A nanobody against an acyl carrier protein

The target was an acyl carrier protein from an Actinomycetota bacterium, one of a family of small proteins that shuttle growing acyl chains between enzymes.

Target sequence: MTTSDVHELVRSAIADIAPDVDPSDVDADLHDDLGLDSMDLLNLTAVVVQRSGVEIPERDLAALRTLRHLEAYLDVRLR

The site combined helical residues (Ala15, Asp16, Ile17, Met39, Asp40 and Asn43) with two loop stretches, Ala18 to Val21 and Gly35 to Asp37. It was an acidic surface with a few nonpolar patches.

Starting nanobody, numbered sequentially along the chain: EVQLVESGGGLVQAGGSLRLSCVASGIALNNYRTAWYRQPPGNERDWVATIKNEKTKYADSVKGRFTVSRDNAKNTLYLQMNSLEPEDTATYYCWDGGASIWGQGTLVTVSS

The two are predicted to dock like this:
């Protein structure tokens, strides 16, 4: 899976779990700027696991504050 | 059994109004993210409106004409559709983000 494929996977996952959220600024804070709460983030990880096979433990999820962080997390694990 | 059941669709003339209902069973709609989508004939399913807690958001194409609301005591999501246009013709789906489930849809046809 390429970096471009990871980017598209994350954008699609956001659209599926929170269609009202604009994912264009990958540096926006998921909670403070985009308004994604803990339930939204759990749903996001479920979609990510389903489509990529990469599990995200809760301790790692707490450190992923932006879409850019999430994409980087996936890039390392999908090489 | 967890399900969402939409109702209230039908045939309406342009300029008219309809109110859609989505009744949930097996889950509580409480302050989770819930939404309406629609699928025009021959097209992909498009997001229409979301309610999360007390906050609502709308697709640009329906803003000012549609209102989403939720009655937690009745476990029901509503979509009030005013000033309907032929372009609003679609099957309307209820979606719950907490359980990640869809309803079966209710058809809205807006005639000119």
């Amino acid at each position: 899976m390429t970096t471009s494929d990871v980017h598209e996977l994350v954008r699609s996952a956001i659209a599926d779990i929170a269609p009202d959220v604009d994912p264009s600024d990958v540096d926006a804070d998921l909670h403070d700027d985009l308004g994604l709460d803990s339930m939204d983030l759990l749903n996001l990880t479920a979609v990510v696991v389903q489509r990529s096979g990469v599990e995200i433990p809760e301790r790692d999820l707490a450190a992923l504050r932006t879409l850019r962080h999430l994409e980087a997390y996936l890039d390392v694990r999908l090489r | 059994e967890v399900q969402l059941v939409e109702s209230g669709g039908g045939l309406v003339q342009a300029g008219g109004s309809l109110r859609l209902s989505c009744v949930a069973s097996g889950i509580a709609l409480n302050n989770y993210r819930t939404a309406w989508y629609r699928q025009p004939p021959g097209n992909e399913r498009d997001w229409v409106a979301t309610i999360k807690n007390e906050k609502t958001k709308y697709a640009d194409s329906v803003k000012g004409r549609f209102t989403v609301s939720r009655d937690n005591a009745k476990n029901t999501l509503y979509l009030q559709m005013n000033s309907l246009e032929p372009e609003d013709t679609a099957t309307y789906y209820c979606w719950d983000g907490g359980a990640s489930i869809w309803g079966q849809g209710t058809l809205v046809t807006v005639s000119s």

At the outset, the binder's Arg33 in CDR1 lay against target Ala18 and formed salt bridges to Asp20 and Asp40, while its neighbour Tyr32 touched target Met39. In CDR2, Lys52 paired with target Asp37 and Asp40 and hydrogen-bonded to the Gly35 backbone. Binder Thr50 and Lys57 met target Asp20, the lysine with a salt bridge. Framework Tyr37 and Trp47 joined CDR3 Trp95 around target Pro19.

All structures and outcomes here were computed, not measured.

1. With Y32F/R33T/G97N in place, predicted binding was far weaker than for the starting baseline. The mutant could not be placed reliably on the target. Threonine has neither the charge nor the reach with which binder Arg33 linked target Asp20 and Asp40, which made it the likeliest cause, although the other two mutations may have contributed.

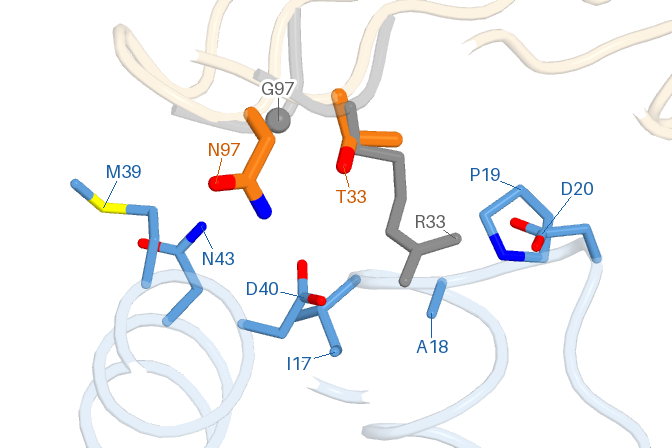
R33T and G97N laid onto the baseline pose near target Asp20, Asp40 and Asn43, with old side chains gray, new ones orange and target residues blue. Each close-up shows one of several predicted models, with close polar atoms joined by dashes; the discussion ignores those that don't recur across predictions.

2. If I had to sum up the prediction for Y32F/R33F, it would be much worse. Again no dependable complex emerged. Phenylalanine at binder position 33 supplied bulk but no charge to offer two target aspartates. Both mutants so far shared Y32F, however, so I could not separate the missing hydroxyl from the missing arginine.

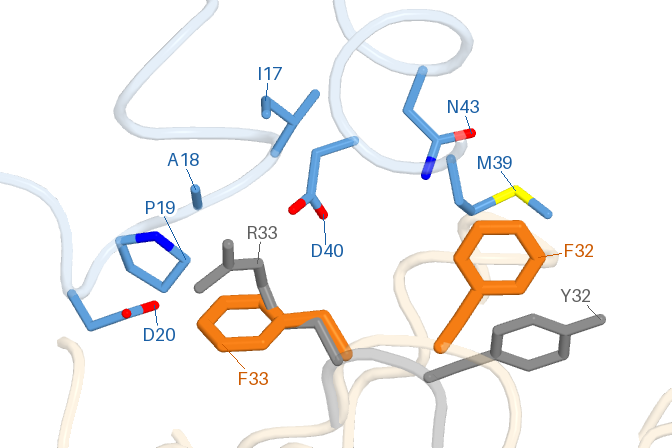
R33F and Y32F overlaid on the baseline pose, with target Asp20, Met39 and Asp40.

3. Judged against the baseline, the N30S/N53G/G98Y mutant's modelled hold was neither firmer nor looser. Binder Tyr98 reached target Met39, where glycine had made no lasting contact, and binder Tyr32 gained a hydrogen bond to target Asp40. Positions 30 and 53 stayed out of the interface. The extra contacts brought no net benefit, and the starting design remained the baseline.

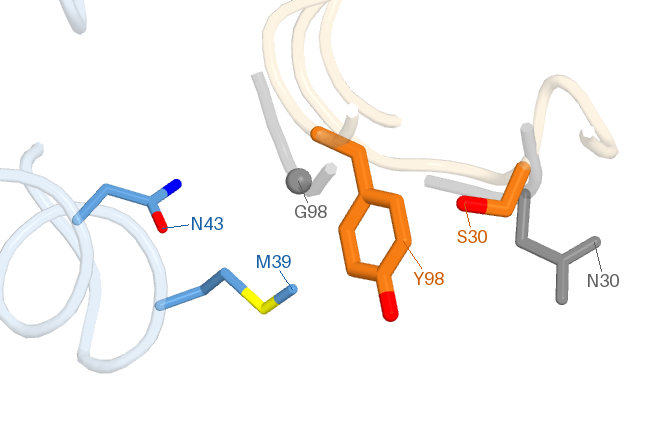
G98Y and N30S, shown with target Met39 and Asn43.

4. Predicted binding under N53G/S100N was improved, and this mutant became the baseline. Neither position engaged the target steadily, before or after. Instead, binder Tyr32 settled against target Asp40 and hydrogen-bonded to both its side chain and its backbone. I would infer an indirect adjustment of the loops. N53G had also appeared in the neutral third mutant, but in different company, so neither mutation could take sole credit.

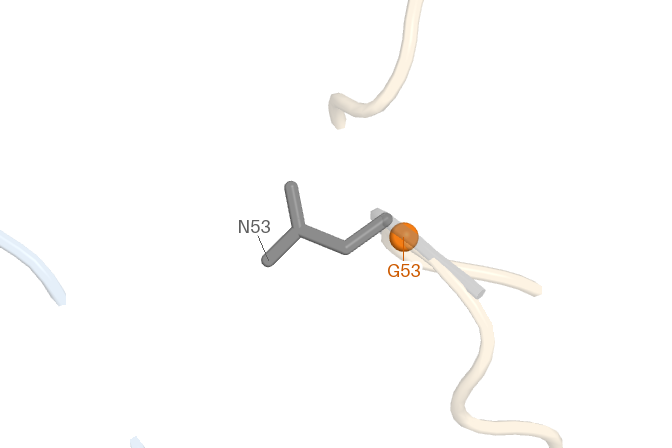
N53G, with no target residue close enough to be drawn.

5. R33P/T50S was predicted to be a far worse binder. The model gave no trustworthy arrangement of the two proteins. Proline removed the charge that binder Arg33 had presented to target Asp20 and Asp40, and may also have strained the backbone. Serine trimmed a methyl group from binder Thr50, so two partners of target Asp20 changed at once.

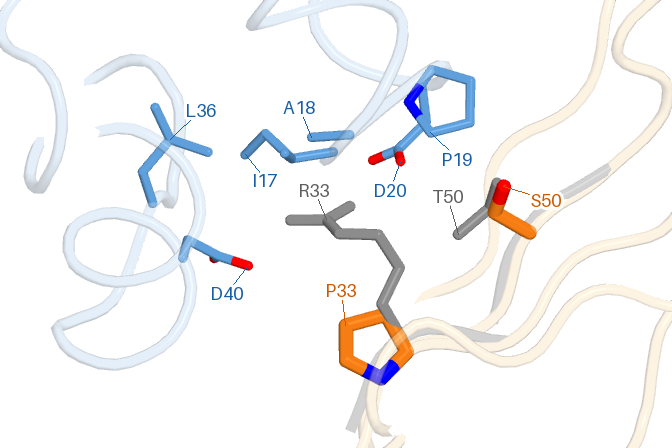
R33P and T50S superposed on the baseline pose beside target Ala18, Asp20 and Asp40.

6. With Y32L/G97S/G98L in place, computed binding was much weaker than for the baseline. Binder Leu32 still touched target Met39 but lacked the tyrosine's hydrogen bonds to Asp40 and Asn43. Binder Leu98 also reached Met39, the Ser97 backbone bonded to target Asn43, and Arg33 gained a bond to the target's Gly35 backbone. Binder Lys57 lost its salt bridge to target Asp20. With gains and losses so mixed, the contacts did not identify a cause.

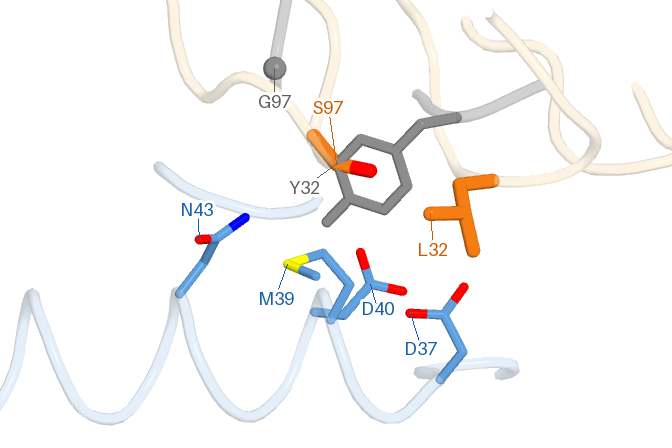
Y32L and G97S alongside target Met39, Asp40 and Asn43.

7. In brief, the prediction for Y32F/R33Y/K52R was far worse. No binding geometry could be assigned with confidence. On the binder, Phe32 lacked the hydroxyl needed for tyrosine's hydrogen bonds, and Tyr33 could not form salt bridges. Arg52 kept the positive charge that had faced target Asp37 and Asp40, but that evidently did not suffice.

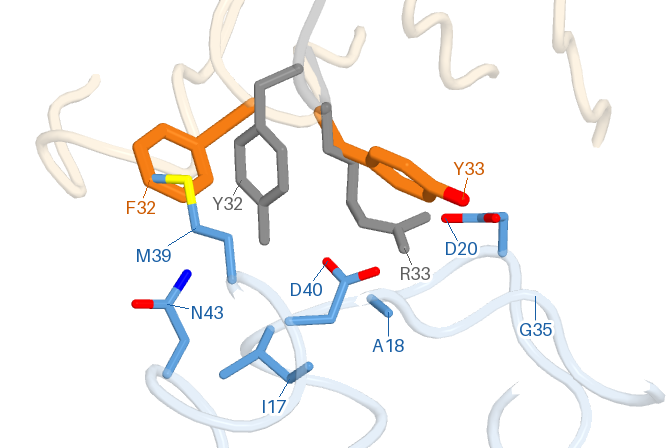
R33Y and Y32F laid onto the baseline pose, with target Asp20, Met39, Asp40 and Asn43.

8. Against the baseline, the Y32G/T34L mutant's predicted hold was firmer, and both mutations were carried forward. Glycine gave up all of binder Tyr32's contacts with target Met39, Asp40 and Asn43, while binder Leu34, like the threonine before it, made no steady contact. Elsewhere, the backbones of binder Gly97 and Gly98 both gained hydrogen bonds to target Asn43. Removing the ring may have let CDR3 move closer, or the leucine may have reshaped the loops' support. Binder Lys57 again lost its salt bridge to target Asp20, so neither that bridge nor Tyr32 appeared essential.

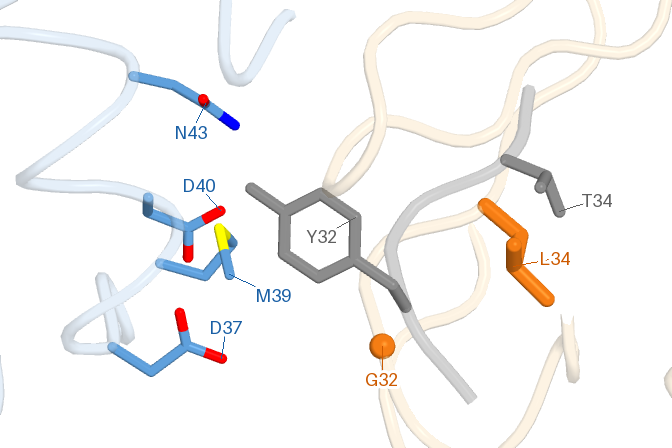
Y32G and T34L, shown with target Asp37, Met39, Asp40 and Asn43.

9. Modelled binding under R33G/G98R was severely impaired, leaving the binder's placement uncertain. In the baseline, binder Arg33 had held target Ala18, Asp20, Asp40 and the Gly35 backbone. This mutant kept the same net charge by gaining an arginine in CDR3, which suggested that the position of the charge mattered more than the total.

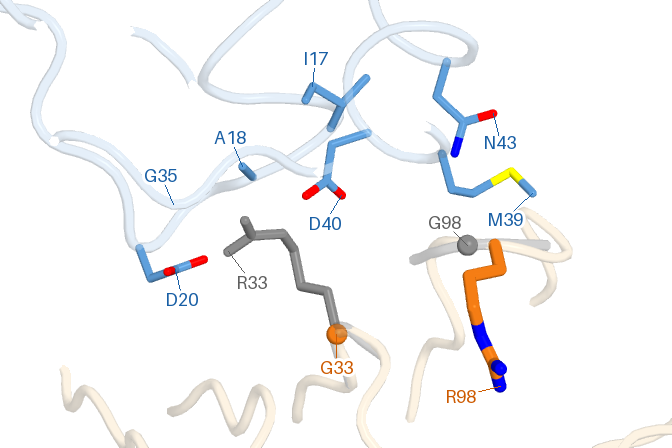
R33G and G98R overlaid on the baseline pose near target Asp20, Gly35, Asp40 and Asn43.

10. T50K/G97R came out as a much poorer predicted binder, with no reliable complex to inspect. Binder Thr50 had rested against target Asp20, and the Gly97 backbone had bonded to target Asn43. Extra positive charge might seem to suit an acidic site, but I suspect these long side chains crowded places where small residues had fitted closely.

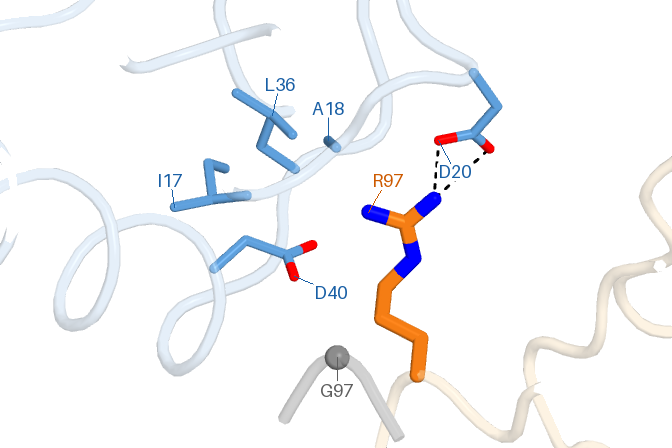
G97R, shown with target Ile17, Asp20, Leu36 and Asp40.

11. With E54G/N100L in place, expected binding was far weaker than for the baseline. The model no longer settled on a convincing orientation, even though neither binder residue had been in steady contact with the target. The contacts did not explain this result, and an effect on loop conformation was only a guess.

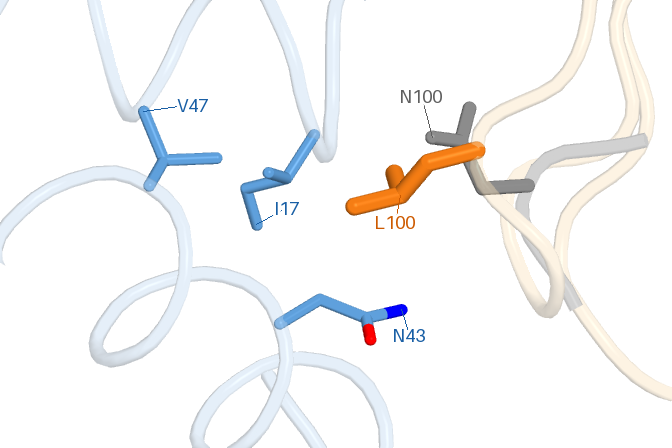
N100L with target Ile17, Asn43 and Val47.

12. My short summary of the prediction for R33K/G97N would be much worse. The mutant had no well-defined position on the target. Lysine preserved the charge at binder position 33, but a single amino group probably could not serve target Asp20, Asp40 and Gly35 as arginine's broad guanidinium had. Asparagine at binder position 97 might equally have disturbed the backbone bond to target Asn43.

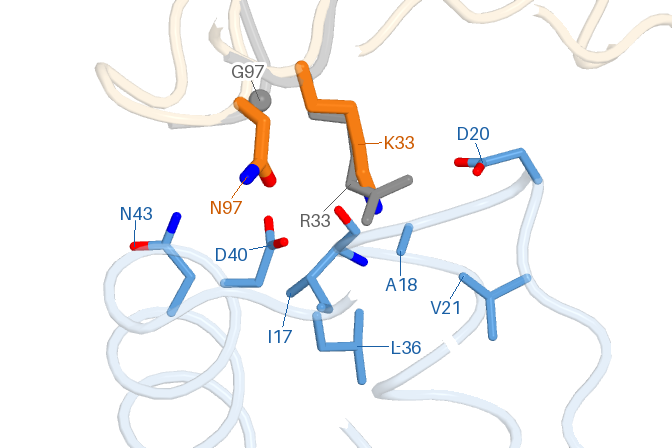
R33K and G97N superposed on the baseline pose beside target Asp20, Asp40 and Asn43.

13. Compared with the baseline, T56L/G98Y/A99F had a firmer modelled hold, and it became the new baseline. Binder Tyr98 kept the backbone bond to target Asn43, lay against Asp37 and Met39, and added a hydrogen bond to Asp37. A ring with a polar tip plausibly suited this pairing of methionine and aspartate. Binder Phe99 only grazed target Met39, Leu56 made no lasting contact, and Lys57 lost a hydrogen bond to the target's Asp20 backbone. Tyr98 looked the likeliest contributor, but it had also been in the neutral third mutant, so any benefit probably depended on its surroundings.

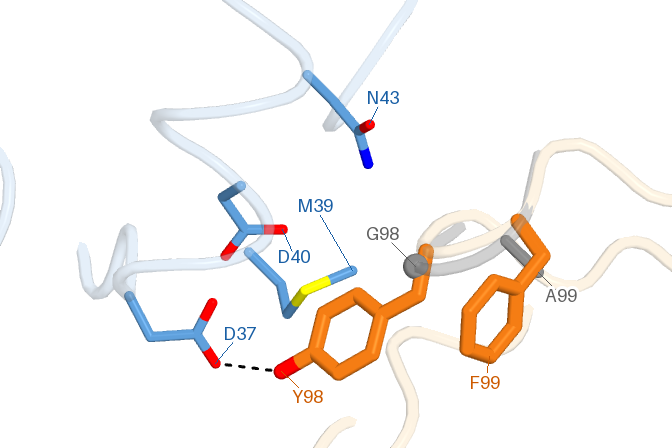
G98Y and A99F alongside target Asp37, Met39 and Asn43.

14. Predicted binding under A28P/N31I was preserved. These two CDR1 positions had no steady contact with the target in either form, which may be why even a proline was tolerated. The baseline stayed as it was.

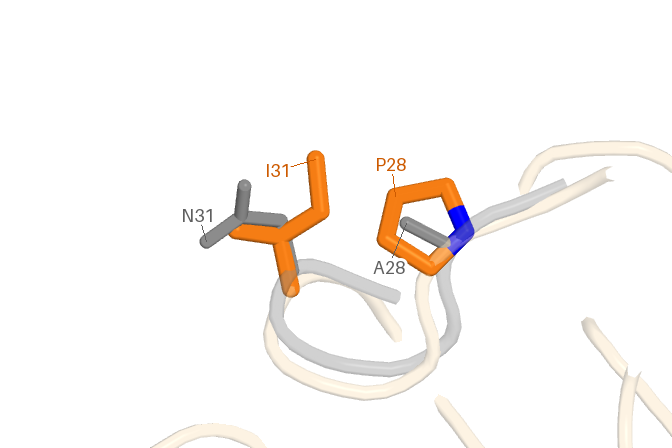
A28P and N31I, with no target residue near enough to show.

15. A28I/N31I/L56T was predicted to be a neutral change, and it was not kept. None of the three binder positions engaged the target before or after. Because position 56 returned to threonine without evident cost, the gain in the thirteenth mutant more likely came from its two CDR3 mutations.

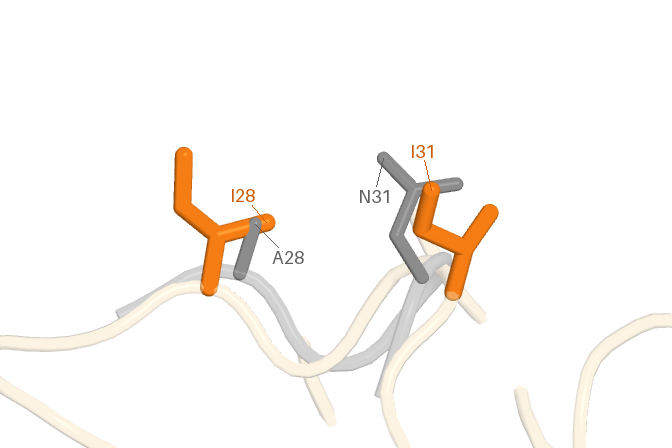
A28I and N31I, with no target residue within drawing distance.

16. With R33K/T50Y/Y98Q in place, computed binding fell far below the baseline's, and the complex could not be modelled confidently. Three interface residues of the binder changed together. Lysine replaced the bridging arginine, a bulky ring replaced the threonine beside target Asp20, and glutamine removed the aromatic surface that had covered target Asp37 and Met39. Any of them could have contributed.

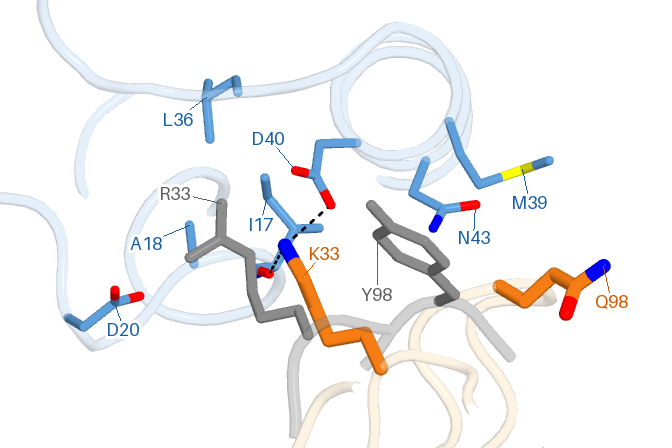
R33K and Y98Q, shown with target Asp20, Met39, Asp40 and Asn43.

17. Put simply, the prediction for R33Y/K52F was far worse. No credible binding mode remained. The binder lost both Arg33's salt bridges to target Asp20 and Asp40 and Lys52's remaining one to target Asp37. Neutral aromatic rings would presumably have left those carboxylates without a countercharge.

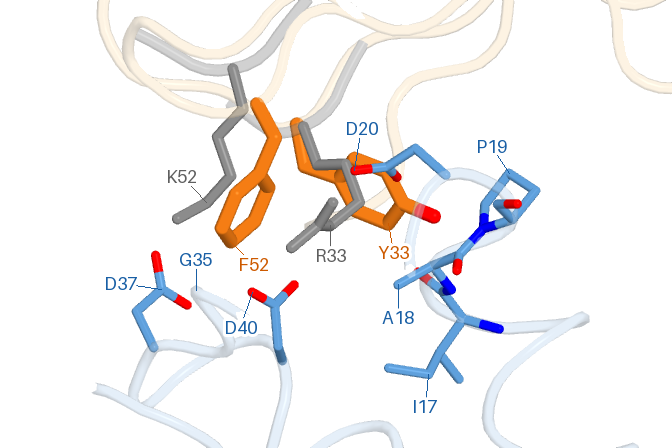
R33Y and K52F laid onto the baseline pose near target Asp20, Gly35, Asp37 and Asp40.

18. Judged against the baseline, the T50V/K52I/K57Q mutant's predicted hold was far looser. Its placement was unreliable even with binder Arg33 intact. Isoleucine could not reproduce binder Lys52's bonds to target Gly35 and Asp37, while the other mutations removed a hydroxyl and a positive charge beside target Asp20. I inferred that the arginine needed polar support from CDR2.

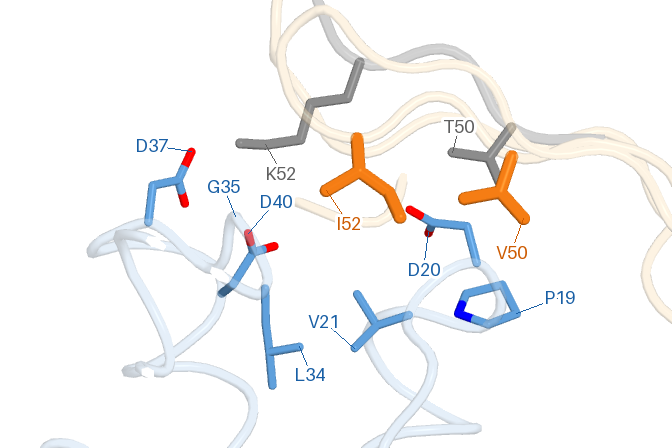
K52I and T50V overlaid on the baseline pose, with target Asp20, Gly35, Asp37 and Asp40.

The best design was the thirteenth mutant, which had accumulated Y32G/T34L/N53G/T56L/G98Y/A99F/S100N and was predicted to bind far better than the starting nanobody, with a confidently modelled interface.

Final sequence: EVQLVESGGGLVQAGGSLRLSCVASGIALNNGRLAWYRQPPGNERDWVATIKGEKLKYADSVKGRFTVSRDNAKNTLYLQMNSLEPEDTATYYCWDGYFNIWGQGTLVTVSS

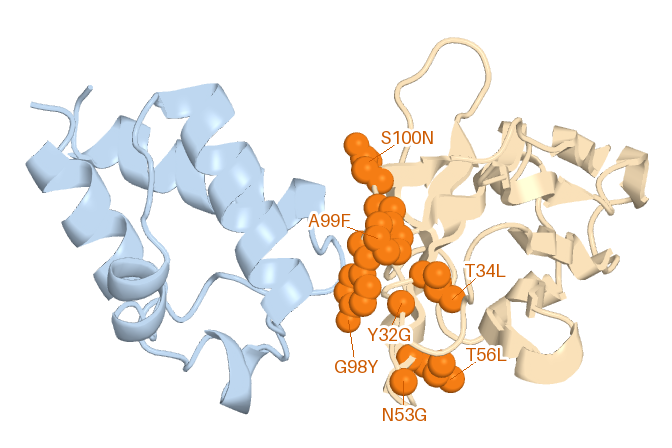
The whole final complex, with the target pale blue, the binder pale orange and side chains that differ from the start as orange spheres.

Taken together, the predictions favored precisely placed positive charges against this target. The binder's Arg33 spanned target Asp20 and Asp40, its Lys52 paired with target Asp37, and both bonded to the target's Gly35 backbone. Beside them, the binder's aromatic Tyr37, Trp47 and Trp95 gathered around target Pro19, although these were never varied, and its Thr50 and Lys57 lay against target Asp20. In CDR3, the favored arrangement was glycine at 97 and tyrosine at 98, with both backbones bonded to target Asn43 and the ring against target Asp37 and Met39. Binder position 32 needed no side chain, at least alongside Leu34, and positions 28 and 31 tolerated change.

The predictions argued against replacing binder Arg33, even with lysine, against changing Lys52 or Thr50, and against enlarging Gly97. Every mutant that did so fared far worse, although each carried more than one mutation. They also advised caution with extra positive charge, and with assuming that a loop residue outside the interface was free to change.